User: I have a 94-residue minibinder aimed at an HTH LytTR-type domain-containing protein from Flavobacteriaceae.

Target sequence: MTISGKNKSETLKIFESDFVFAKAQQNYVDVYYKTEIGIEQKTFRNTLSNIMKQLPKAWQVHRSYLVNLDYLTSLEGNARKRFMRISETEETIPISQVYYEALHKRLSN

Starting binder sequence: GKTAKEKMIALAKGIIAAFKKRAQPIEDEVEILNSANRIQDEIRDFVDNNFERLLKENGEELSEAEEEKVELEIFDELGKALVQVVKELIAEKQ

In silico complex, binder last:
């Protein structure tokens, strides 16, 4: 699959299974993906919504985060603050309450 | 009277009610969810900045462990209320 920003010269071609997570920051989205040497990151000038449309395995779990649930290792936290841990990285991914219910339902099926 | 917990929830529910009114014209489901996510952050900050003050004003003395437990109960109730509002907003678009 191919991921691009608003500037089409900014592209990334990876397998769907190599997508791990994405993080939005202002006008940019950082996409994290597997390679032979580990996790790498590419930054795109785009919205999270537009990037998500290009990522078949992406689940939105927070207004600023997309995740590939195939990498999920645990759901943690409490009513104040929920997060997940994923394989391949030490970074925790926050889960907003409004996305948490849909996520929990999805994982319980 | 009302406990500090009950006062905190009542005040924060005002934030949720205001959000529901502002979000009425939003048609996109993802936009509704992301807007509610911002409200959740606002509610967290509001509770963090005000709950200890409400305890003191109400003459309630809680241990650190008791205060943390009550805060989690507050966040649980507010989270459910926010999710319910989101469900209502999305259902109105169906």
């Amino acid at each position: 699959m191919t991921i691009s920003g608003k500037n089409k010269s900014e592209t990334l071609k990876i397998f769907e299974s190599d997508f791990v997570f994405a993080k939005a920051q202002q006008n940019y989205v950082d996409v994290y993906y597997k390679t032979e040497i580990g996790i790498e990151q590419k930054t795109f000038r785009n919205t999270l919504s537009n990037i998500m449309k290009q990522l078949p395995k992406a689940w939105q779990v927070h207004r600023s985060y997309l995740v590939n649930l195939d990498y999920l290792t645990s759901l943690e936290g409490n009513a104040r603050k929920r997060f997940m841990r994923i394989s391949e990285t030490e970074e925790t991914i926050p889960i907003s309450q409004v996305y948490y219910e849909a996520l929990h339902k999805r994982l319980s099926n | 009277g009302k406990t500090a917990k009950e006062k905190m929830i009542a005040l924060a529910k005002g934030i949720i009610a205001a959000f529901k009114k502002r979000a009425q014209p939003i048609e996109d489901e993802v936009e509704i969810l992301n807007s509610a996510n911002r409200i959740q952050d606002e509610i967290r900050d509001f509770v963090d900045n005000n709950f200890e003050r409400l305890l003191k004003e109400n003459g309630e003395e809680l241990s650190e462990a008791e205060e943390e437990k009550v805060e989690l109960e507050i966040f649980d109730e507010l989270g459910k209320a926010l999710v319910q509002v989101v469900k209502e907003l999305i259902a109105e678009k169906q």

How does the starting design sit on the target?

Model: It lies against the target with two helices, its second and third. On helix 2, Leu33 packs on the target's Val98 and Tyr99, Asn34 hydrogen-bonds to the target's Gln60 and Tyr99, and Asn37 and Arg38 lie against the target's Arg63. Two acids pair with target arginines: Asp41 with Arg63, Asp48 with Arg80. On helix 3, Leu72 packs on the target's Asn78, Phe75 on its Ala79 and Arg80, and Leu82 and Val83 on its Val98, while Lys87 forms a salt bridge with its Glu101. Everything here is computed, structures and outcomes alike: each verdict condenses how a prediction model sees the interface, and none is a lab measurement.

User: So that design is the first incumbent. Start on helix 3: how would you characterise the impact of methionine in place of Phe75 on the bound state?

Model: The bound state is predicted to be strongly destabilised, so the incumbent stays. Phe75 packs on the target's Ala79 and Arg80; the methionine isn't placed confidently enough for its contacts to be read. Losing the aromatic ring, a broad surface for packing, may be the cost.

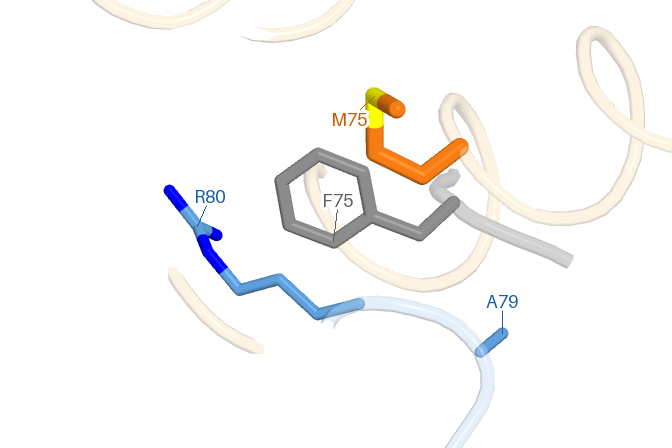
Methionine in place of Phe75, near the target's Ala79 and Arg80, with the old side chain gray, the new one orange and the target's residues blue. The close-ups each come from a single predicted structure, whose polar contacts are dashed; the discussion ignores those that don't recur across predictions.

User: Now helix 2. Does lysine in place of Leu33 make this binder a better binder?

Model: Yes, a far better one by prediction, and this variant becomes the incumbent. Lysine packs on the target's Val98 and Tyr99 just as leucine does, while neighbouring Asn34 loses its hydrogen bond to the target's Gln60. The listed contacts therefore don't explain the gain; a positive charge may simply suit this spot better than a greasy side chain.

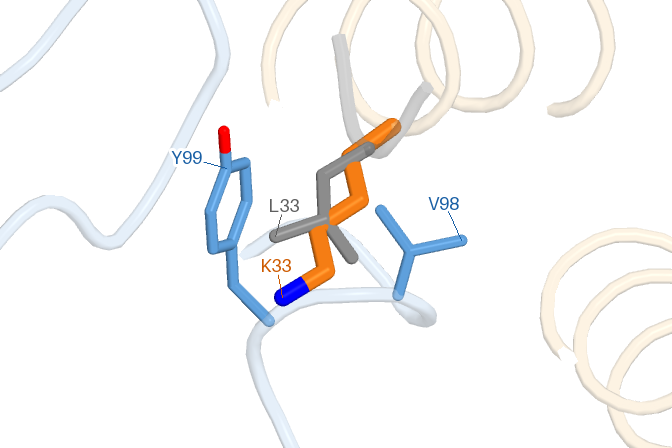
Lysine in place of Leu33, with the target's Val98 and Tyr99.

User: Further along helix 2, explain what tryptophan in place of Asp48 does to the binding of the binder.

Model: It is predicted to impair binding badly, and the incumbent is kept. Asp48 holds a salt bridge with the target's Arg80. Tryptophan has no charge to offer that arginine, and its own position is too uncertain to interpret. The lost charge pairing is a plausible reason, though the added bulk could matter too.

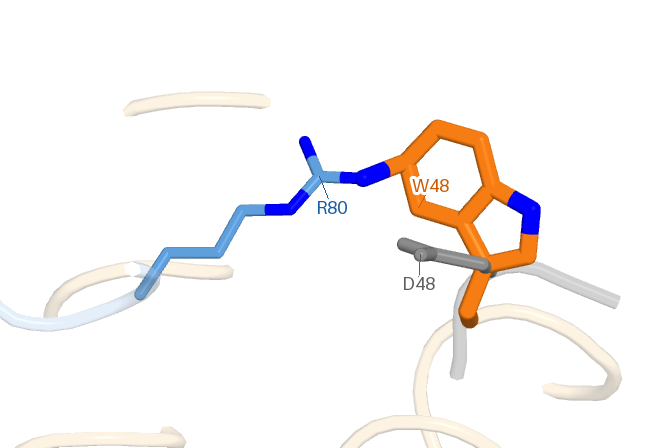
Tryptophan in place of Asp48, with the target's Arg80.

User: Back to the new lysine. How would you characterise the impact of glycine in place of Lys33 on the bound state?

Model: The bound state is predicted to be strongly destabilised, and the incumbent stands. Lysine's packing on the target's Val98 and Tyr99 shrinks to a faint touch on Val98. Asn34 regains its hydrogen bond to the target's Gln60, but that doesn't rescue the variant. Glycine removes both the reach and the charge of lysine, and either loss could contribute.

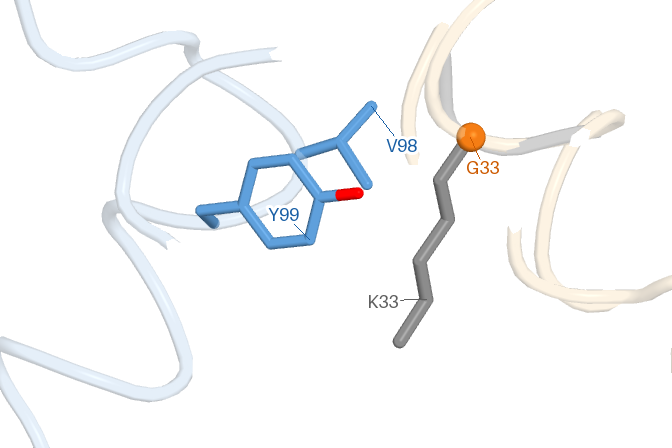
Glycine in place of Lys33, with the target's Val98 and Tyr99.

User: One turn on, does aspartate in place of Asn37 make this binder a better binder?

Model: Yes, plainly better in the prediction, and the change is carried forward in a new incumbent. Asparagine already hydrogen-bonds to the backbone of the target's Arg63 and packs on Arg63 and Ser96. Aspartate keeps all that and adds a salt bridge with Arg63 and a hydrogen bond to Ser96. Those extra polar contacts probably help.

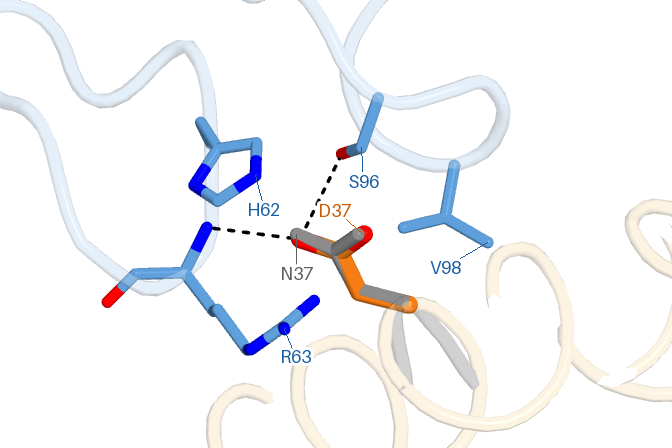
Aspartate in place of Asn37, with the target's His62, Arg63, Ser96 and Val98.

User: On helix 3, explain what isoleucine in place of Val83 does to the binding of the binder.

Model: It leaves predicted binding about unchanged, so the incumbent stays. In the incumbent, Val83 packs on the target's Gln97; isoleucine also reaches Val98, and Lys33 regains packing there. The two side chains are both greasy and close in size, which may be why the swap matters little.

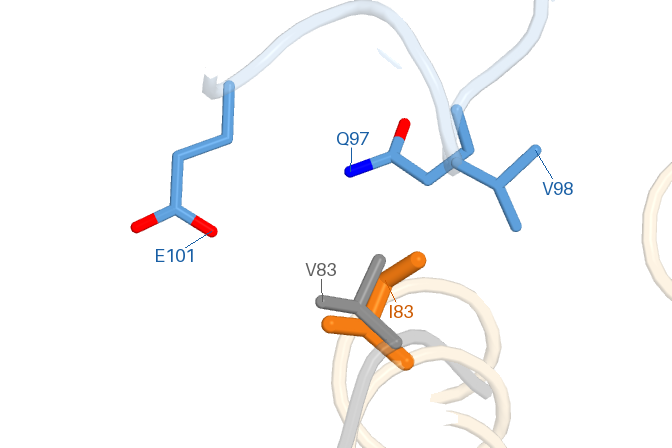
Isoleucine in place of Val83, with the target's Gln97, Val98 and Glu101.

User: Arg38 on helix 2 faces another arginine. How would you characterise the impact of histidine in place of Arg38 on the bound state?

Model: The bound state is predicted to be essentially unaltered, and the incumbent remains. Arg38 packs on the target's Arg63 despite their like charges. Histidine keeps the packing, eases the charge clash and adds a hydrogen bond to Arg63, yet no gain shows. Perhaps the original clash costs little.

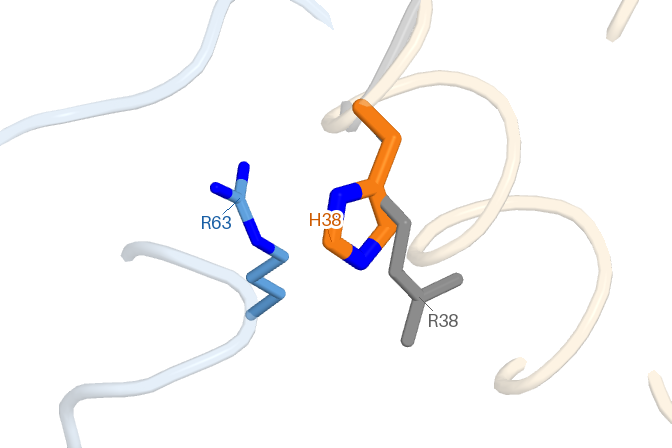
Histidine in place of Arg38, with the target's Arg63.

User: Does aspartate in place of Asn34, also on helix 2, make this binder a better binder?

Model: No, a worse one by prediction, so the incumbent holds. Asn34 packs on the target's Arg63 and hydrogen-bonds to its Tyr99. Aspartate keeps both contacts and adds a hydrogen bond to the target's Gln60. On paper that looks richer, so the contacts don't explain the loss.

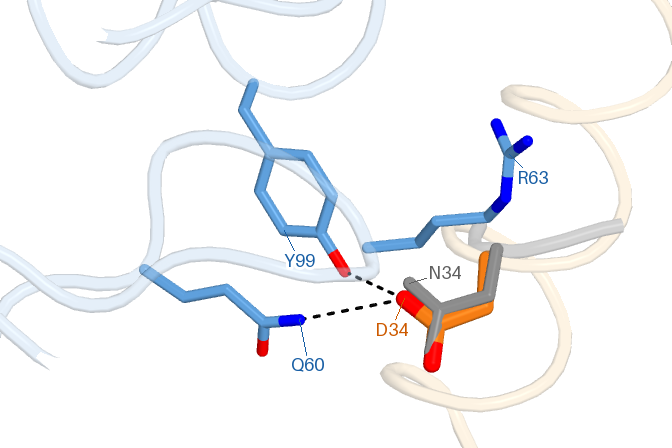
Aspartate in place of Asn34, with the target's Gln60, Arg63 and Tyr99.

User: Return to position 38 with a greasy side chain. Explain what isoleucine in place of Arg38 does to the binding of the binder.

Model: It leaves binding about the same in the prediction, and the incumbent stays. Isoleucine still packs on the target's Arg63 and no longer sets a like charge beside it. As with histidine, removing the arginine's charge brings no visible benefit.

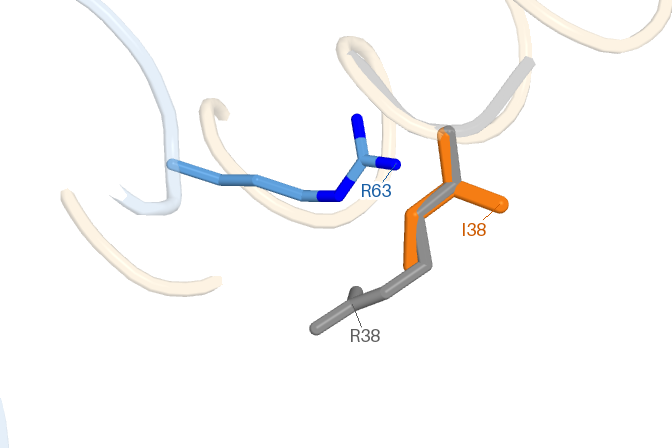
Isoleucine in place of Arg38, with the target's Arg63.

User: Asp37 could keep its charge on a longer side chain. How would you characterise the impact of glutamate in place of Asp37 on the bound state?

Model: The bound state is predicted to be strongly destabilised, and the incumbent is retained. Glutamate keeps the salt bridge with the target's Arg63 and the hydrogen bonds to Ser96 and to the backbone of Arg63, and it adds contacts with the target's His62. Since the charge and those contacts survive, the extra length may be what fits poorly.

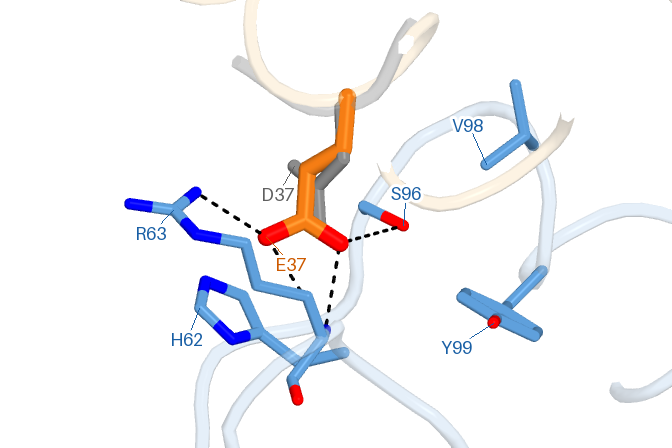
Glutamate in place of Asp37, with the target's His62, Arg63, Ser96, Val98 and Tyr99.

User: Lower on helix 2, does lysine in place of Arg44 make this binder a better binder?

Model: No, it's predicted to be no different, and the incumbent stays. Arg44 packs on the target's Arg80 and hydrogen-bonds to its backbone, with like charges close together. Lysine loses the packing and the hydrogen bond but keeps the charge clash. Those contacts seem to contribute little to the prediction.

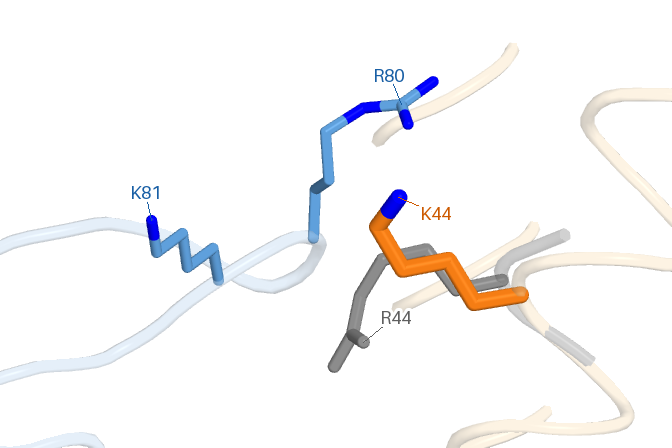
Lysine in place of Arg44, with the target's Arg80 and Lys81.

User: Explain what tryptophan in place of Gln40, on the same helix, does to the binding of the binder.

Model: Predicted binding is about unchanged, with the incumbent kept. Gln40 packs on the target's Gln97 and hydrogen-bonds to its backbone. Tryptophan still packs on Gln97, but its hydrogen bond goes to the backbone of the target's Arg80 instead. One contact replacing another may explain the even result.

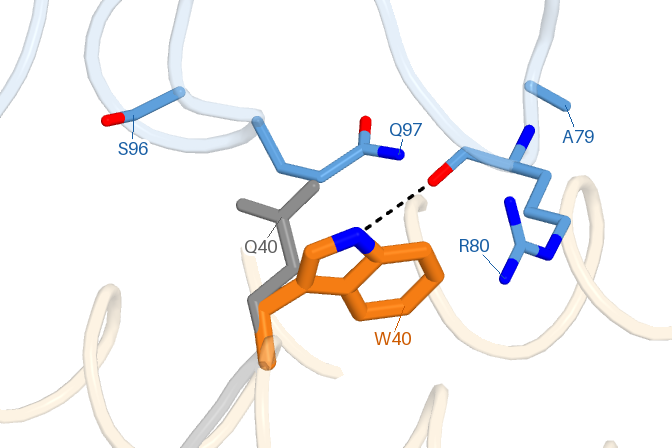
Tryptophan in place of Gln40, with the target's Ala79, Arg80, Ser96 and Gln97.

User: Near the end of helix 3, how would you characterise the impact of phenylalanine in place of Lys87 on the bound state?

Model: The bound state is predicted to be about unaltered, so the incumbent stands. Lys87 forms a salt bridge with the target's Glu101; phenylalanine gives that up and hardly meets Glu101 at all. This salt bridge apparently carries little weight in the prediction.

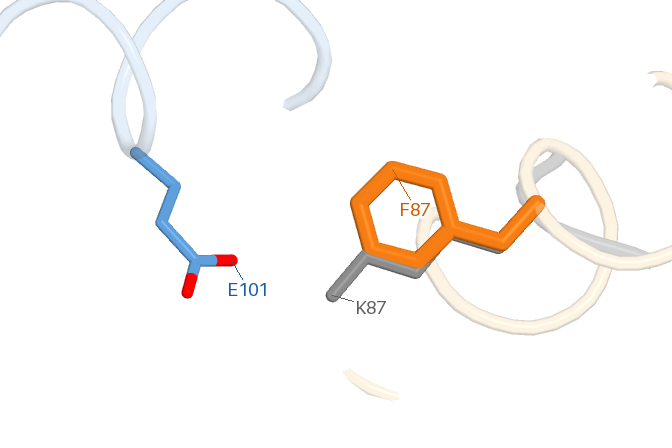
Phenylalanine in place of Lys87, with the target's Glu101.

User: Try position 44 without a charge. Does glutamine in place of Arg44 make this binder a better binder?

Model: No, the prediction makes it about equal, and the incumbent remains. Glutamine has only slight contact with the target's Arg80. Nearby, the binder's Glu71 gains a salt bridge with that arginine and Leu72 packs on it, which may offset the loss.

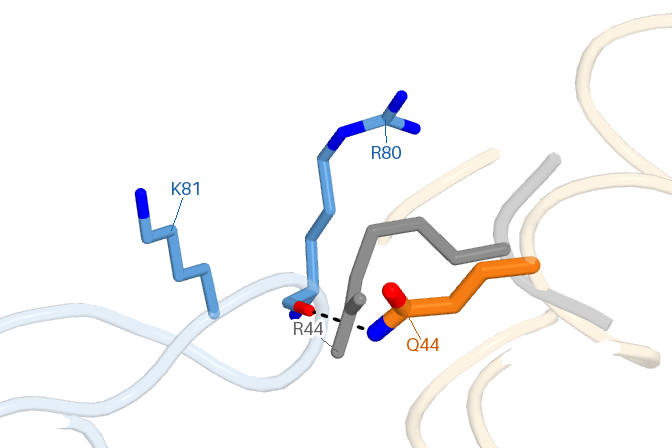
Glutamine in place of Arg44, with the target's Arg80 and Lys81.

User: And the opposite charge at position 33: explain what glutamate in place of Lys33 does to the binding of the binder.

Model: It is predicted to impair binding severely, and the incumbent stays. Both side chains pack on the target's Tyr99, so the listed contact doesn't separate them. The clearest difference is the charge, which fits the idea that this spot prefers a positive one.

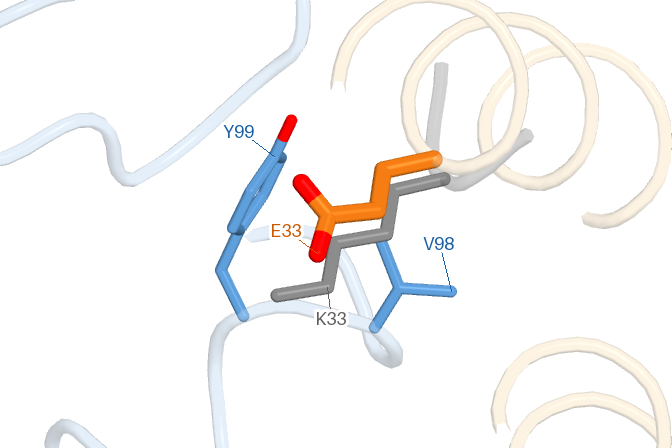
Glutamate in place of Lys33, with the target's Val98 and Tyr99.

User: Same reversal on helix 3: how would you characterise the impact of glutamate in place of Lys87 on the bound state?

Model: The bound state is predicted to be about unaltered, and the incumbent is kept. The salt bridge with the target's Glu101 becomes two like charges near each other. As with phenylalanine, the prediction hardly responds, so charge seems to matter little here.

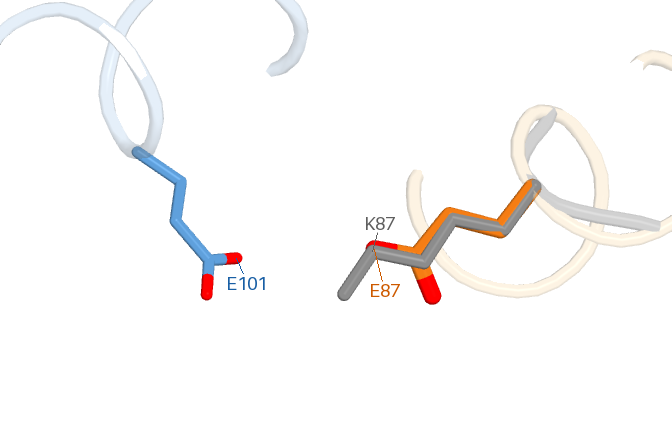
Glutamate in place of Lys87, with the target's Glu101.

User: Does tyrosine in place of Arg38 make this binder a better binder?

Model: No, it's about the same by prediction, and the incumbent holds. Tyrosine packs on the target's Arg63, as arginine, histidine and isoleucine do. That shared packing may be all this position needs.

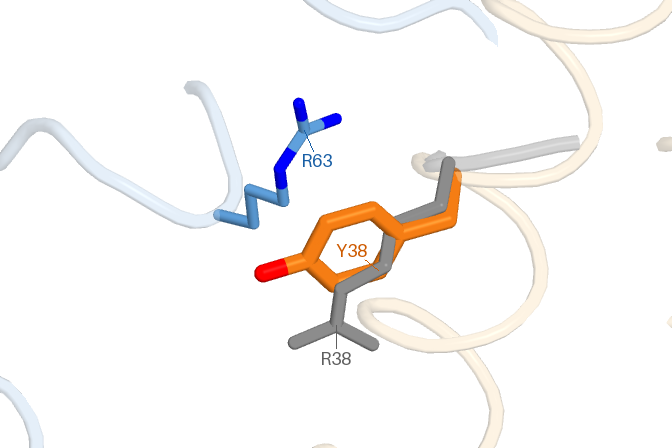
Tyrosine in place of Arg38, with the target's Arg63.

User: Finally, explain what serine in place of Asp37 does to the binding of the binder.

Model: It leaves predicted binding about unchanged, so the incumbent stays. Serine loses the salt bridge with the target's Arg63, but hydrogen-bonds to Arg63 and Ser96, and its backbone also hydrogen-bonds to Arg63. Elsewhere, Val83 and Val86 gain packing on the target's Val98. A short polar side chain may suffice here.

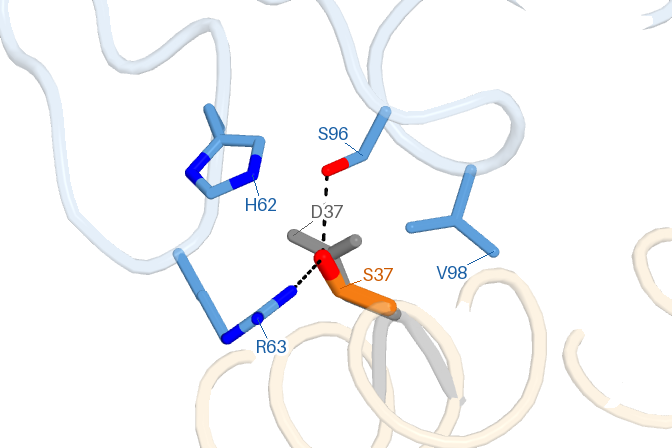
Serine in place of Asp37, with the target's His62, Arg63, Ser96 and Val98.

User: Which design ends up best, and what does this target want from a binder?

Model: The best is the incumbent with two changes, lysine in place of Leu33 and aspartate in place of Asn37. It is predicted to be far better than the starting design.

Final binder sequence: GKTAKEKMIALAKGIIAAFKKRAQPIEDEVEIKNSADRIQDEIRDFVDNNFERLLKENGEELSEAEEEKVELEIFDELGKALVQVVKELIAEKQ

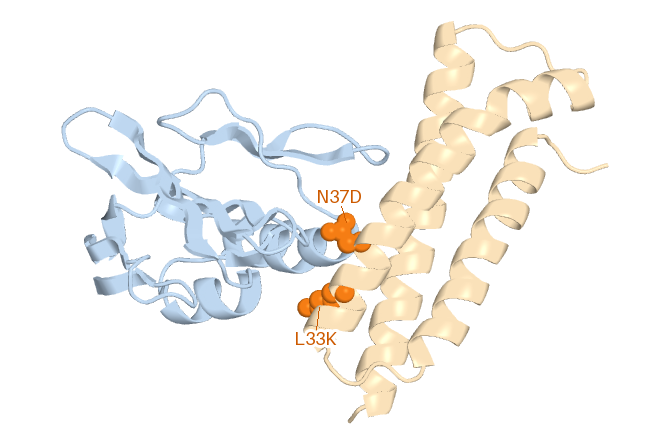
The whole final complex, target pale blue and binder pale orange, with the side chains that differ from the start as orange spheres.

The predictions favor lysine at position 33, beside the target's Tyr99; leucine, glycine and glutamate all fare far worse there. At position 37, facing the target's Arg63 and Ser96, they favor a short polar side chain: aspartate beats asparagine, serine roughly matches aspartate, and the longer glutamate is best avoided. Keep Asn34, since aspartate is worse there for reasons the contacts don't show.

Phe75, against the target's Ala79 and Arg80, and Asp48, paired with Arg80, also look important, though each rests on a single replacement. Positions 38, 40, 44, 83 and 87 tolerate every change tried, so they offer room for other design needs. Asp41, which pairs with the target's Arg63, was never varied, so its importance remains open. The broader lesson is that a longer contact list doesn't guarantee a better prediction: glutamate at 37 and aspartate at 34 both add contacts and still lose ground.